Q: A glutamine on one of the target's helices sits in the middle of this site, a turn away from a pair of acidic residues. The target is a Fic family toxin from a Eubacteriales toxin-antitoxin system, and the binder is a nanobody.

The target sequence is: MLDSALANPFQSFGDEELYPSIQAKAAQLCFGIVKNHPMVDGNKRLGTHVMLVFLALNGYELSYTQKELSGTILDLASGKIGAEDMLQWIISHQK

The starting nanobody is: QVQLQESGGGLVQPGGSLRLSCAASGTDFSKNLMGWYRQAPGKERELVASINSRGSTNYAESVEGRFTISRDNVKNTLYLQMNSLKPEDTAMYYCRDYYSGSWGQGTQVTVSS

This is the structural model for those sequences.
Amino acid sequence: MLDSALANPFQSFGDEELYPSIQAKAAQLCFGIVKNHPMVDGNKRLGTHVMLVFLALNGYELSYTQKELSGTILDLASGKIGAEDMLQWIISHQK
Amino acid sequence: QVQLQESGGGLVQPGGSLRLSCAASGTDFSKNLMGWYRQAPGKERELVASINSRGSTNYAESVEGRFTISRDNVKNTLYLQMNSLKPEDTAMYYCRDYYSGSWGQGTQVTVSS
């Protein structure tokens, strides 16, 4: 269920959020959908779109080429990079 | 609760050097992506450098080659070595923990003759 994957980054332990920053949530959304989502097909594209929409709704715009984004998402999907690398990519490409 | 405390700012002449420190507590520092930001008067806060848990760094174009970000995971301290300082580097400098989203209080760097 897509709603479950969208909710995971907002989970808390006691009084503390697991992923408090917007950028960390966005990276974890993308990672969770791309690497650990139960759906097989289209996960890279879905994870990318969810991440970008989430950032935009929270007032963050990114600057990138399609080649940069596609390459980074492929690296994430293949396990070459992880959620932290995705987070670092996000903050490095914020307008 | 995450606490970040910057230090090492000051007044320095153009061409000089400063080393900023950020002491972190209340977080698992060794696993966090960390960064330095700066804000000049009348300008937006901008990313200067970042370093991830494995030591991979990224720099703003304006400081590349002059500034070096580093971390000491034993002391839970983030550093910014600033060399060849210019008047345009004058700003309040902040450290940030990207998982918590927390900011430090800032340390002022002033580059003036």
């Amino acid at each position: 269920m897509l709603d479950s994957a969208l909710a995971n980054p907002f989970q808390s332990f006691g009084d503390e959020e697991l992923y408090p920053s917007i950028q960390a949530k966005a990276a974890q959304l993308c990672f969770g959908i791309v690497k650990n989502h139960p759906m097989v097909d289209g996960n890279k594209r879905l994870g990318t779109h969810v991440m970008l929409v989430f950032l935009a709704l929270n007032g963050y715009e990114l600057s990138y080429t399609q080649k940069e984004l596609s390459g980074t998402i492929l690296d994430l999907a293949s396990g070459k990079i992880g959620a932290e690398d995705m987070l670092q990519w996000i903050i490095s490409h914020q307008k | 609760q995450v606490q970040l405390q910057e230090s090492g700012g000051g007044l320095v002449q153009p061409g000089g050097s400063l080393r900023l420190s950020c002491a972190a507590s209340g977080t698992d520092f060794s696993k966090n992506l960390m960064g330095w930001y700066r804000q000049a008067p009348g300008k937006e806060r901008e990313l200067v450098a970042s370093i991830n848990s494995r030591g991979s760094t990224n720099y703003a174009e304006s400081v590349e080659g002059r500034f070096t970000i580093s971390r000491d995971n034993v002391k839970n301290t983030l550093y910014l070595q600033m060399n060849s300082l210019k008047p345009e580097d004058t700003a309040m400098y902040y450290c940030r923990d990207y998982y918590s989203g927390s900011w430090g209080q800032g340390t002022q760097v002033t580059v003036s003759s």

How do they meet?

A: Every structure and every effect on binding here is computed by prediction, not measured. Numbering runs sequentially along each chain, with no antibody scheme.

That glutamine is target Q88. In the nanobody's CDR2, S50, N52 and S56 hydrogen-bond to it. N52 also bonds to target D85, which forms a salt bridge with binder R54, while S53 and N58 bond to target E84 and S92 respectively. L33 in CDR1 lies against target L87, Q88 and I91, and framework L47 also meets I91. In CDR3, Y98 and Y99 make backbone hydrogen bonds with S21 in a target loop.

Q: With that nanobody as the current lead, what do N52P and R54H do?

A: They bring a large predicted loss. Proline cannot reproduce N52's hydrogen bonds to target D85 and Q88, and a mostly neutral histidine is a poor substitute in the salt bridge to D85. Either could matter, but the mutant has no reliable placement to inspect.

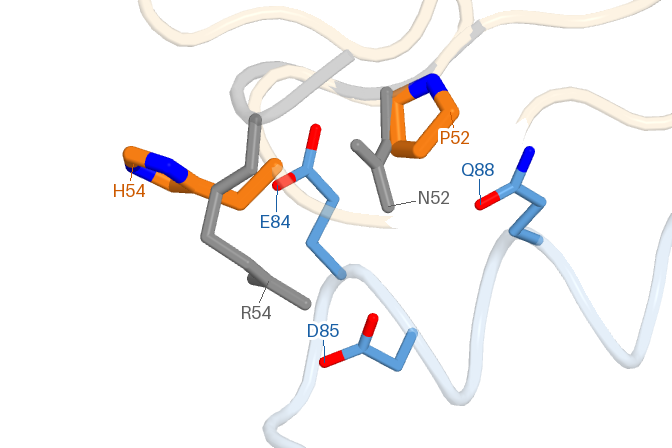
N52P and R54H overlaid on the earlier pose near target E84, D85 and Q88, with old side chains gray, new ones orange and target residues blue. These views use one predicted model apiece and draw its polar contacts as dashes; the description keeps to bonds found in a majority of the models.

Q: What about N58Y with Y98K?

A: The predicted loss is again large, and the binding position is uncertain. N58's amide bonds to target S92, and Y98 rests against target I91. A charged lysine may suit that hydrophobic neighbor poorly, though this pair cannot separate the two effects.

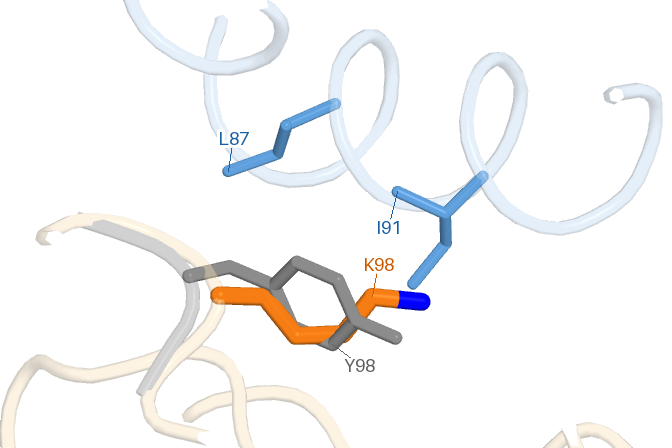
Y98K overlaid on the earlier pose, with target L87 and I91.

Q: And N58Y alone?

A: Predicted binding is essentially unchanged, so the starting design stays. Tyrosine trades the hydrogen bond to target S92 for packing against it. That bond appears dispensable, which points to Y98K as the likelier problem in the previous mutant.

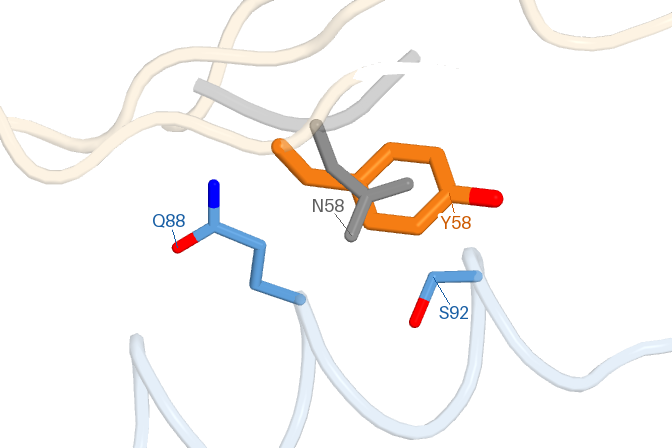
N58Y beside target Q88 and S92.

Q: How do S53G, N58F and Y99L fare together?

A: They give a predicted loss, with no dependable pose. Glycine removes the hydroxyl that bonds to target E84, phenylalanine cannot bond to target S92, and leucine replaces the ring lying on target A24 and L87. Since position 58 tolerates tyrosine, the other two substitutions look more suspect.

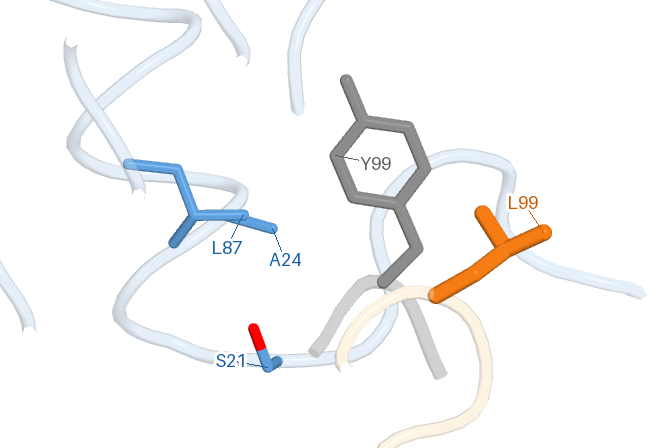
Y99L with target S21, A24 and L87.

Q: What happens with R54Y, N58Q and Y98H?

A: A large loss is predicted, and the new contacts cannot be assigned. Tyrosine gives up R54's charge pairing with target D85, glutamine lengthens the amide facing target S92, and histidine puts a smaller ring by target I91. No single substitution can be blamed.

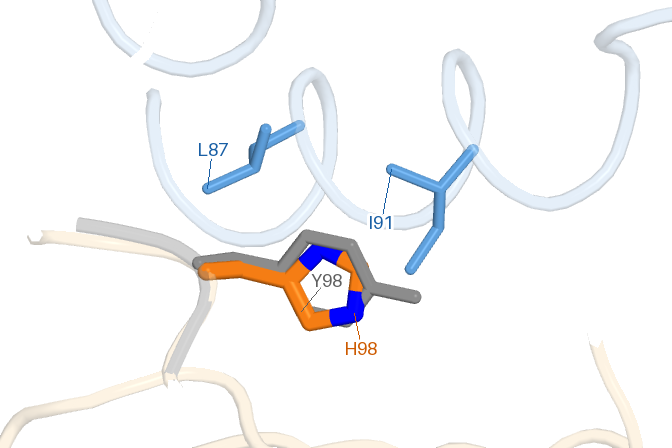
Y98H overlaid on the earlier pose, near target L87 and I91.

Q: And S53D, S100N and G101S?

A: This mutant also shows a large predicted loss and finds no clear position. S100 and G101 only graze the target loop, whereas S53 bonds to target E84. Aspartate would set one negative charge against another, making repulsion a plausible cause.

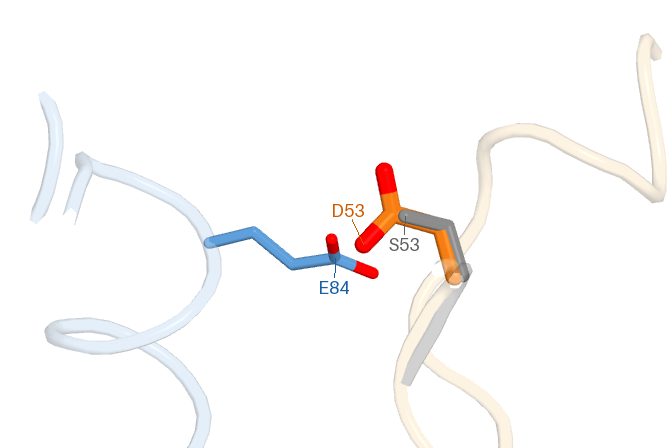
S53D overlaid on the earlier pose, next to target E84.

Q: What does L33H with S100T do?

A: The result is a large predicted loss. No trustworthy pose emerges, but a polar histidine may fit badly where L33 nestles against target L87, Q88 and I91. A contribution from threonine at the edge of the site cannot be excluded.

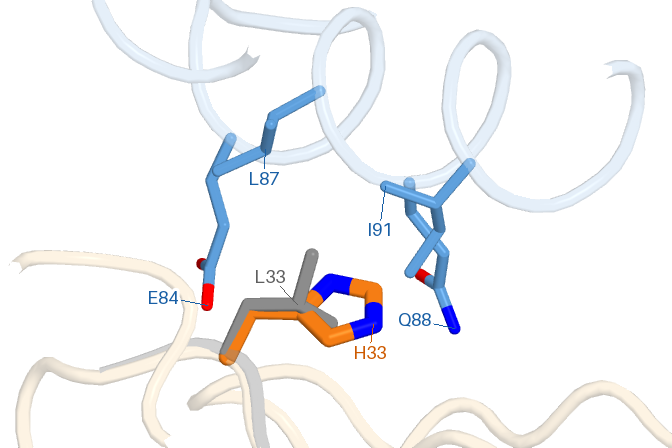
L33H overlaid on the earlier pose, among target E84, L87, Q88 and I91.

Q: How about L33R with S50W?

A: Here too the predicted loss is large, and the placement is unresolved. Arginine would bring charge into leucine's largely hydrophobic contact, while tryptophan would put great bulk where a small serine bonds to target Q88. Either might keep the nanobody off the helix.

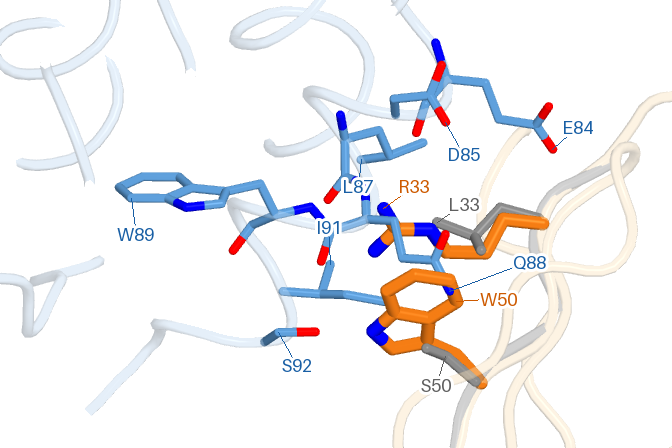
L33R and S50W overlaid on the earlier pose, with target residues including E84, L87, Q88 and I91.

Q: What does Y98H do by itself?

A: It gives a predicted gain and becomes the current lead. Histidine keeps both the backbone hydrogen bond to target S21 and the packing against target I91, while binder N52 loses its bond to target D85. These contacts do not explain the gain. The result does suggest that R54Y, N58Q or their combination spoils the earlier mutant containing Y98H.

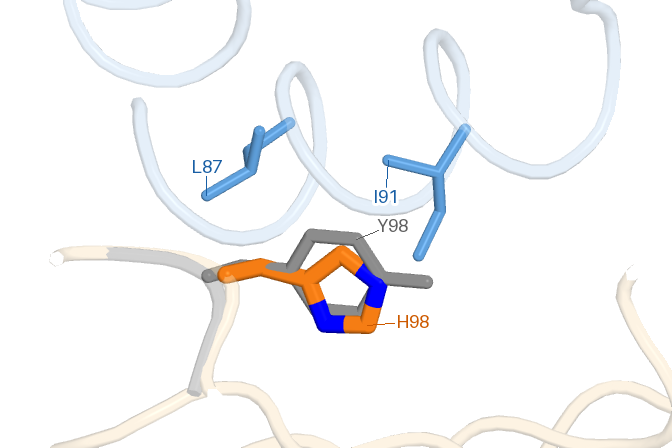
Y98H beside target L87 and I91.

Q: On that background, what about S53G and S56G?

A: They produce a large predicted loss, leaving the pose in doubt. S53's side-chain bond to target E84 is no longer possible. S56 has a backbone bond with target Q88 that glycine could in principle keep, but two glycines may make CDR2 too flexible.

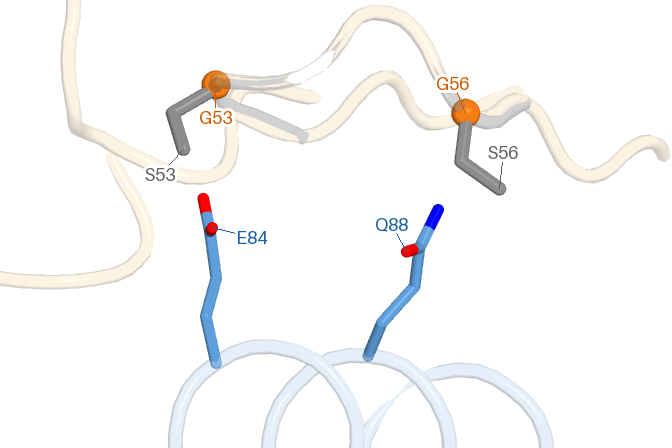
S53G and S56G overlaid on the earlier pose, with target E84 and Q88.

Q: And N32H, N52T and S100I?

A: A predicted gain follows, and all three are carried forward. H32, like the asparagine, only brushes target E84. T52 keeps the packing against target E84 and Q88 but drops the hydrogen bond to Q88, and I100 rests on target P20, which serine hardly reaches. Elsewhere, binder L33 picks up a backbone bond to E84, and binder N58 now leans on Q88. Closer packing may outweigh the lost bond, though the credit belongs to the set.

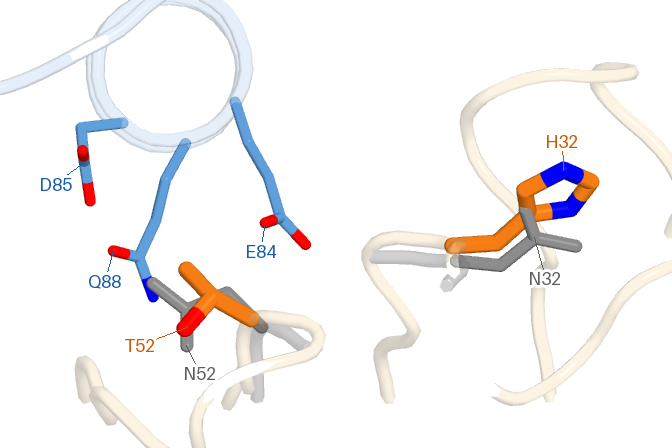
N52T and N32H near target E84, D85 and Q88.

Q: What comes of S50A with S56G?

A: The predicted loss is large, with no convincing arrangement of the complex. Both serines hydrogen-bond to target Q88. Alanine lacks the hydroxyl and glycine may loosen the backbone, so the pair probably undermines the hold on that glutamine.

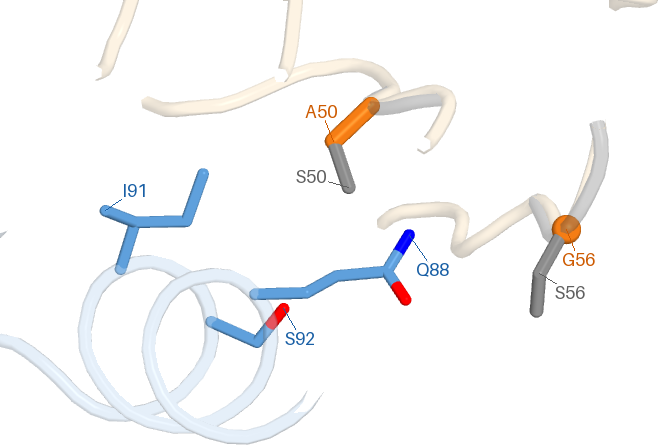
S50A and S56G overlaid on the earlier pose, with target Q88, I91 and S92.

Q: How does L33I with I100T compare?

A: It shows a large predicted loss. I33 packs against target E84, L87 and Q88, but lacks leucine's backbone bond to E84 and its contact with target I91. T100 gives up the packing on target P20 and merely skims the loop, although binder Y99 gains contact with target A24. Isoleucine branches closer to the backbone than leucine, so shape may matter at 33, but the two effects are entangled.

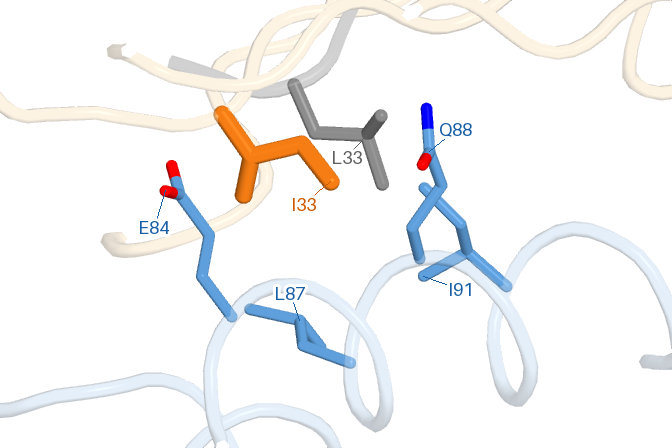
L33I among target E84, L87, Q88 and I91.

Q: What about N58I?

A: The prediction is about level, and the substitution is not kept. Isoleucine still lies against target Q88 and replaces the hydrogen bond to target S92 with packing. As with tyrosine, that looks like an even trade.

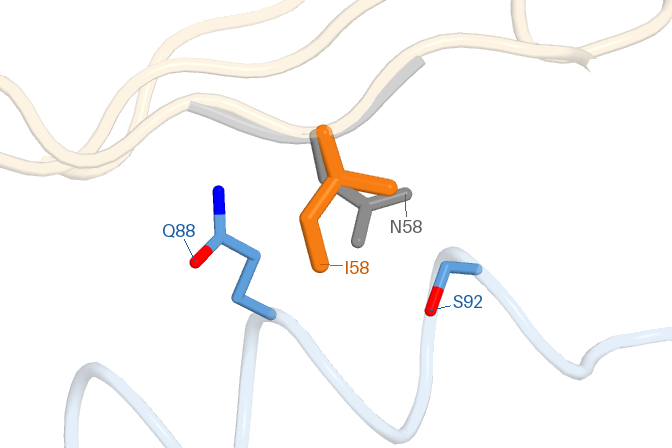
N58I with target Q88 and S92.

Q: And N58I together with S102H?

A: This pair yields a predicted gain and becomes the current lead. I58 touches target Q88 without asparagine's bond to target S92, and position 102 makes no lasting target contact before or after. Binder Y99 gains target A24 and loses target Y19, while binder I100 comes off target P20. Since N58I alone is neutral, S102H seems to help, alone or in combination, but the contacts do not show how.

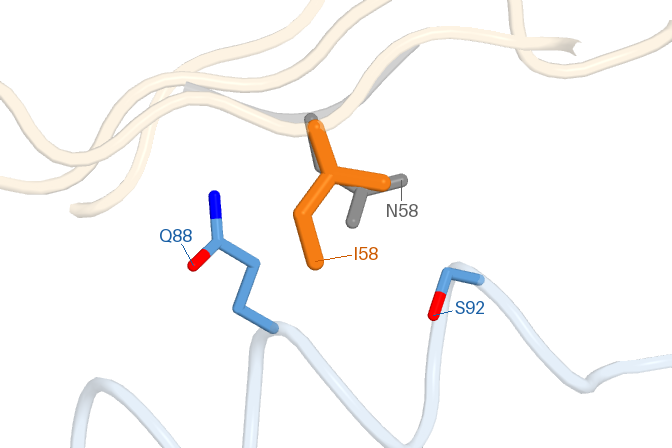
N58I next to target Q88 and S92.

Q: What do S50G and S53L do?

A: They cause a large predicted loss, and the mutant cannot be placed with confidence. The hydroxyls that bond to target Q88 and E84 both disappear, and leucine would put a bulky nonpolar group beside a carboxylate. This fits the other losses involving these serines.

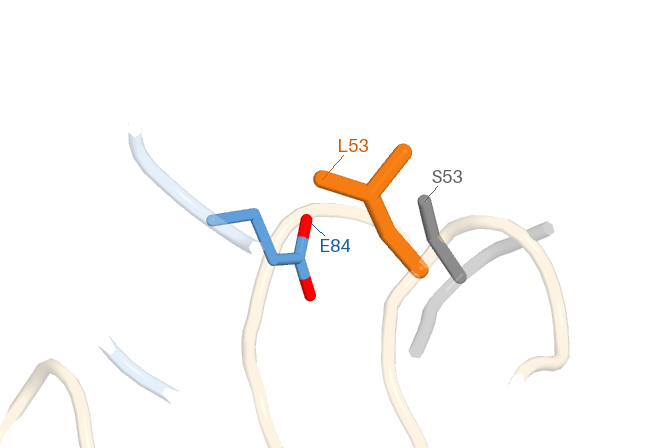
S53L beside target E84.

Q: How about R96K with H98L?

A: There is a predicted gain, so both join the current lead. R96 only grazes target Q23, and lysine has no persistent contact. L98 keeps the backbone bond to target S21 and the packing against target I91, while binder L33 loses its own contact with I91. Leucine may be a better hydrophobic partner for I91 than histidine, though its effect is not separated from that of R96K.

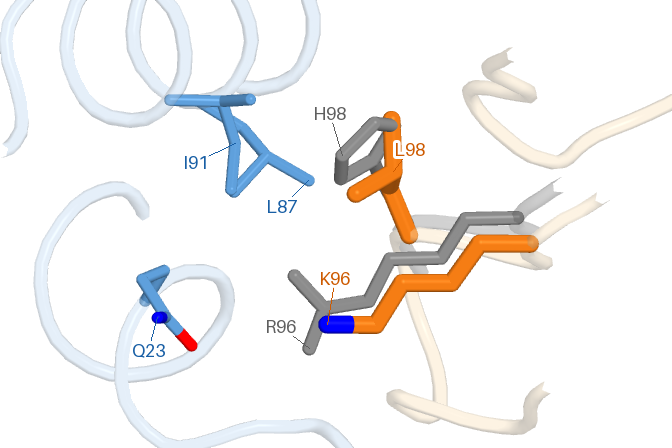
H98L and R96K with target Q23, L87 and I91.

Q: And L33A with Y99S?

A: A large predicted loss leaves the current lead in place. A33 keeps the backbone bond to target E84 and packs there, but no longer reaches target L87 or Q88. S99 keeps the backbone-to-backbone bond with target S21 but loses the ring's contacts with target F13, P20 and A24. Binder L47 gains a contact with target S92. Backbone bonds apparently cannot make up for so much missing side-chain packing.

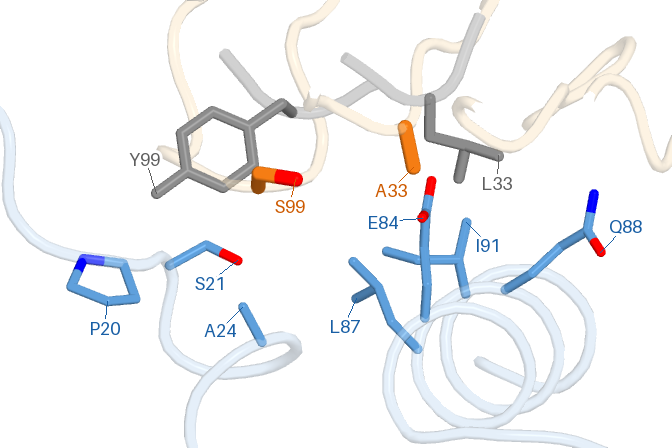
Y99S and L33A with target residues including P20, S21, A24, E84, L87 and Q88.

Q: Which design is best overall?

A: It is the one carrying N32H, N52T, N58I, R96K, Y98L, S100I and S102H. It shows a large predicted gain over the start and has a confidently modelled interface.

Its sequence is: QVQLQESGGGLVQPGGSLRLSCAASGTDFSKHLMGWYRQAPGKERELVASITSRGSTIYAESVEGRFTISRDNVKNTLYLQMNSLKPEDTAMYYCKDLYIGHWGQGTQVTVSS

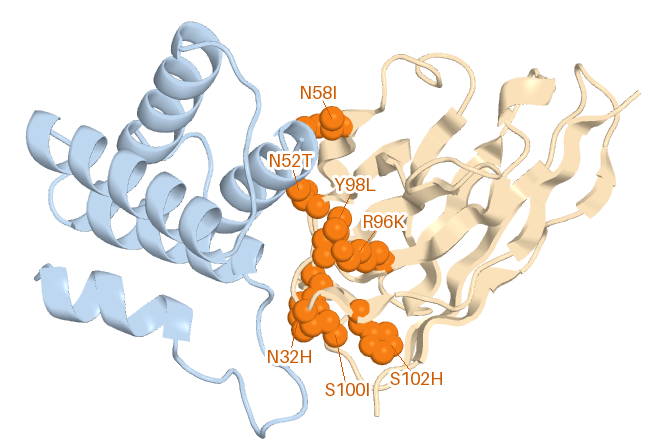
The whole final complex, with the target pale blue, the binder pale orange and side chains that differ from the start as orange spheres.

Q: What does this target want from a binder?

A: The predictions favor small polar side chains facing target E84 and Q88, with hydrophobic packing alongside. Binder S50 and S56 hydrogen-bond to Q88, S53 bonds to E84, and T52 fits against both. Leucine at 33 covers target L87 and Q88, while binder L47 and L98 meet target I91. At the target loop, binder positions 98 and 99 make backbone bonds with S21, and the tyrosine ring at 99 spans target F13, P20 and A24. Position 58 is more permissive, accepting asparagine, tyrosine or isoleucine.

The predictions disfavor mutants that replace L33 or Y99, put lysine at 98, or exchange the CDR2 serines for glycine, alanine, bulky or acidic residues. They also disfavor the mutant with proline at 52 and both that replace R54, although its salt bridge is not among the final contacts. All these warnings come from combined substitutions, so each is an inference about the individual position.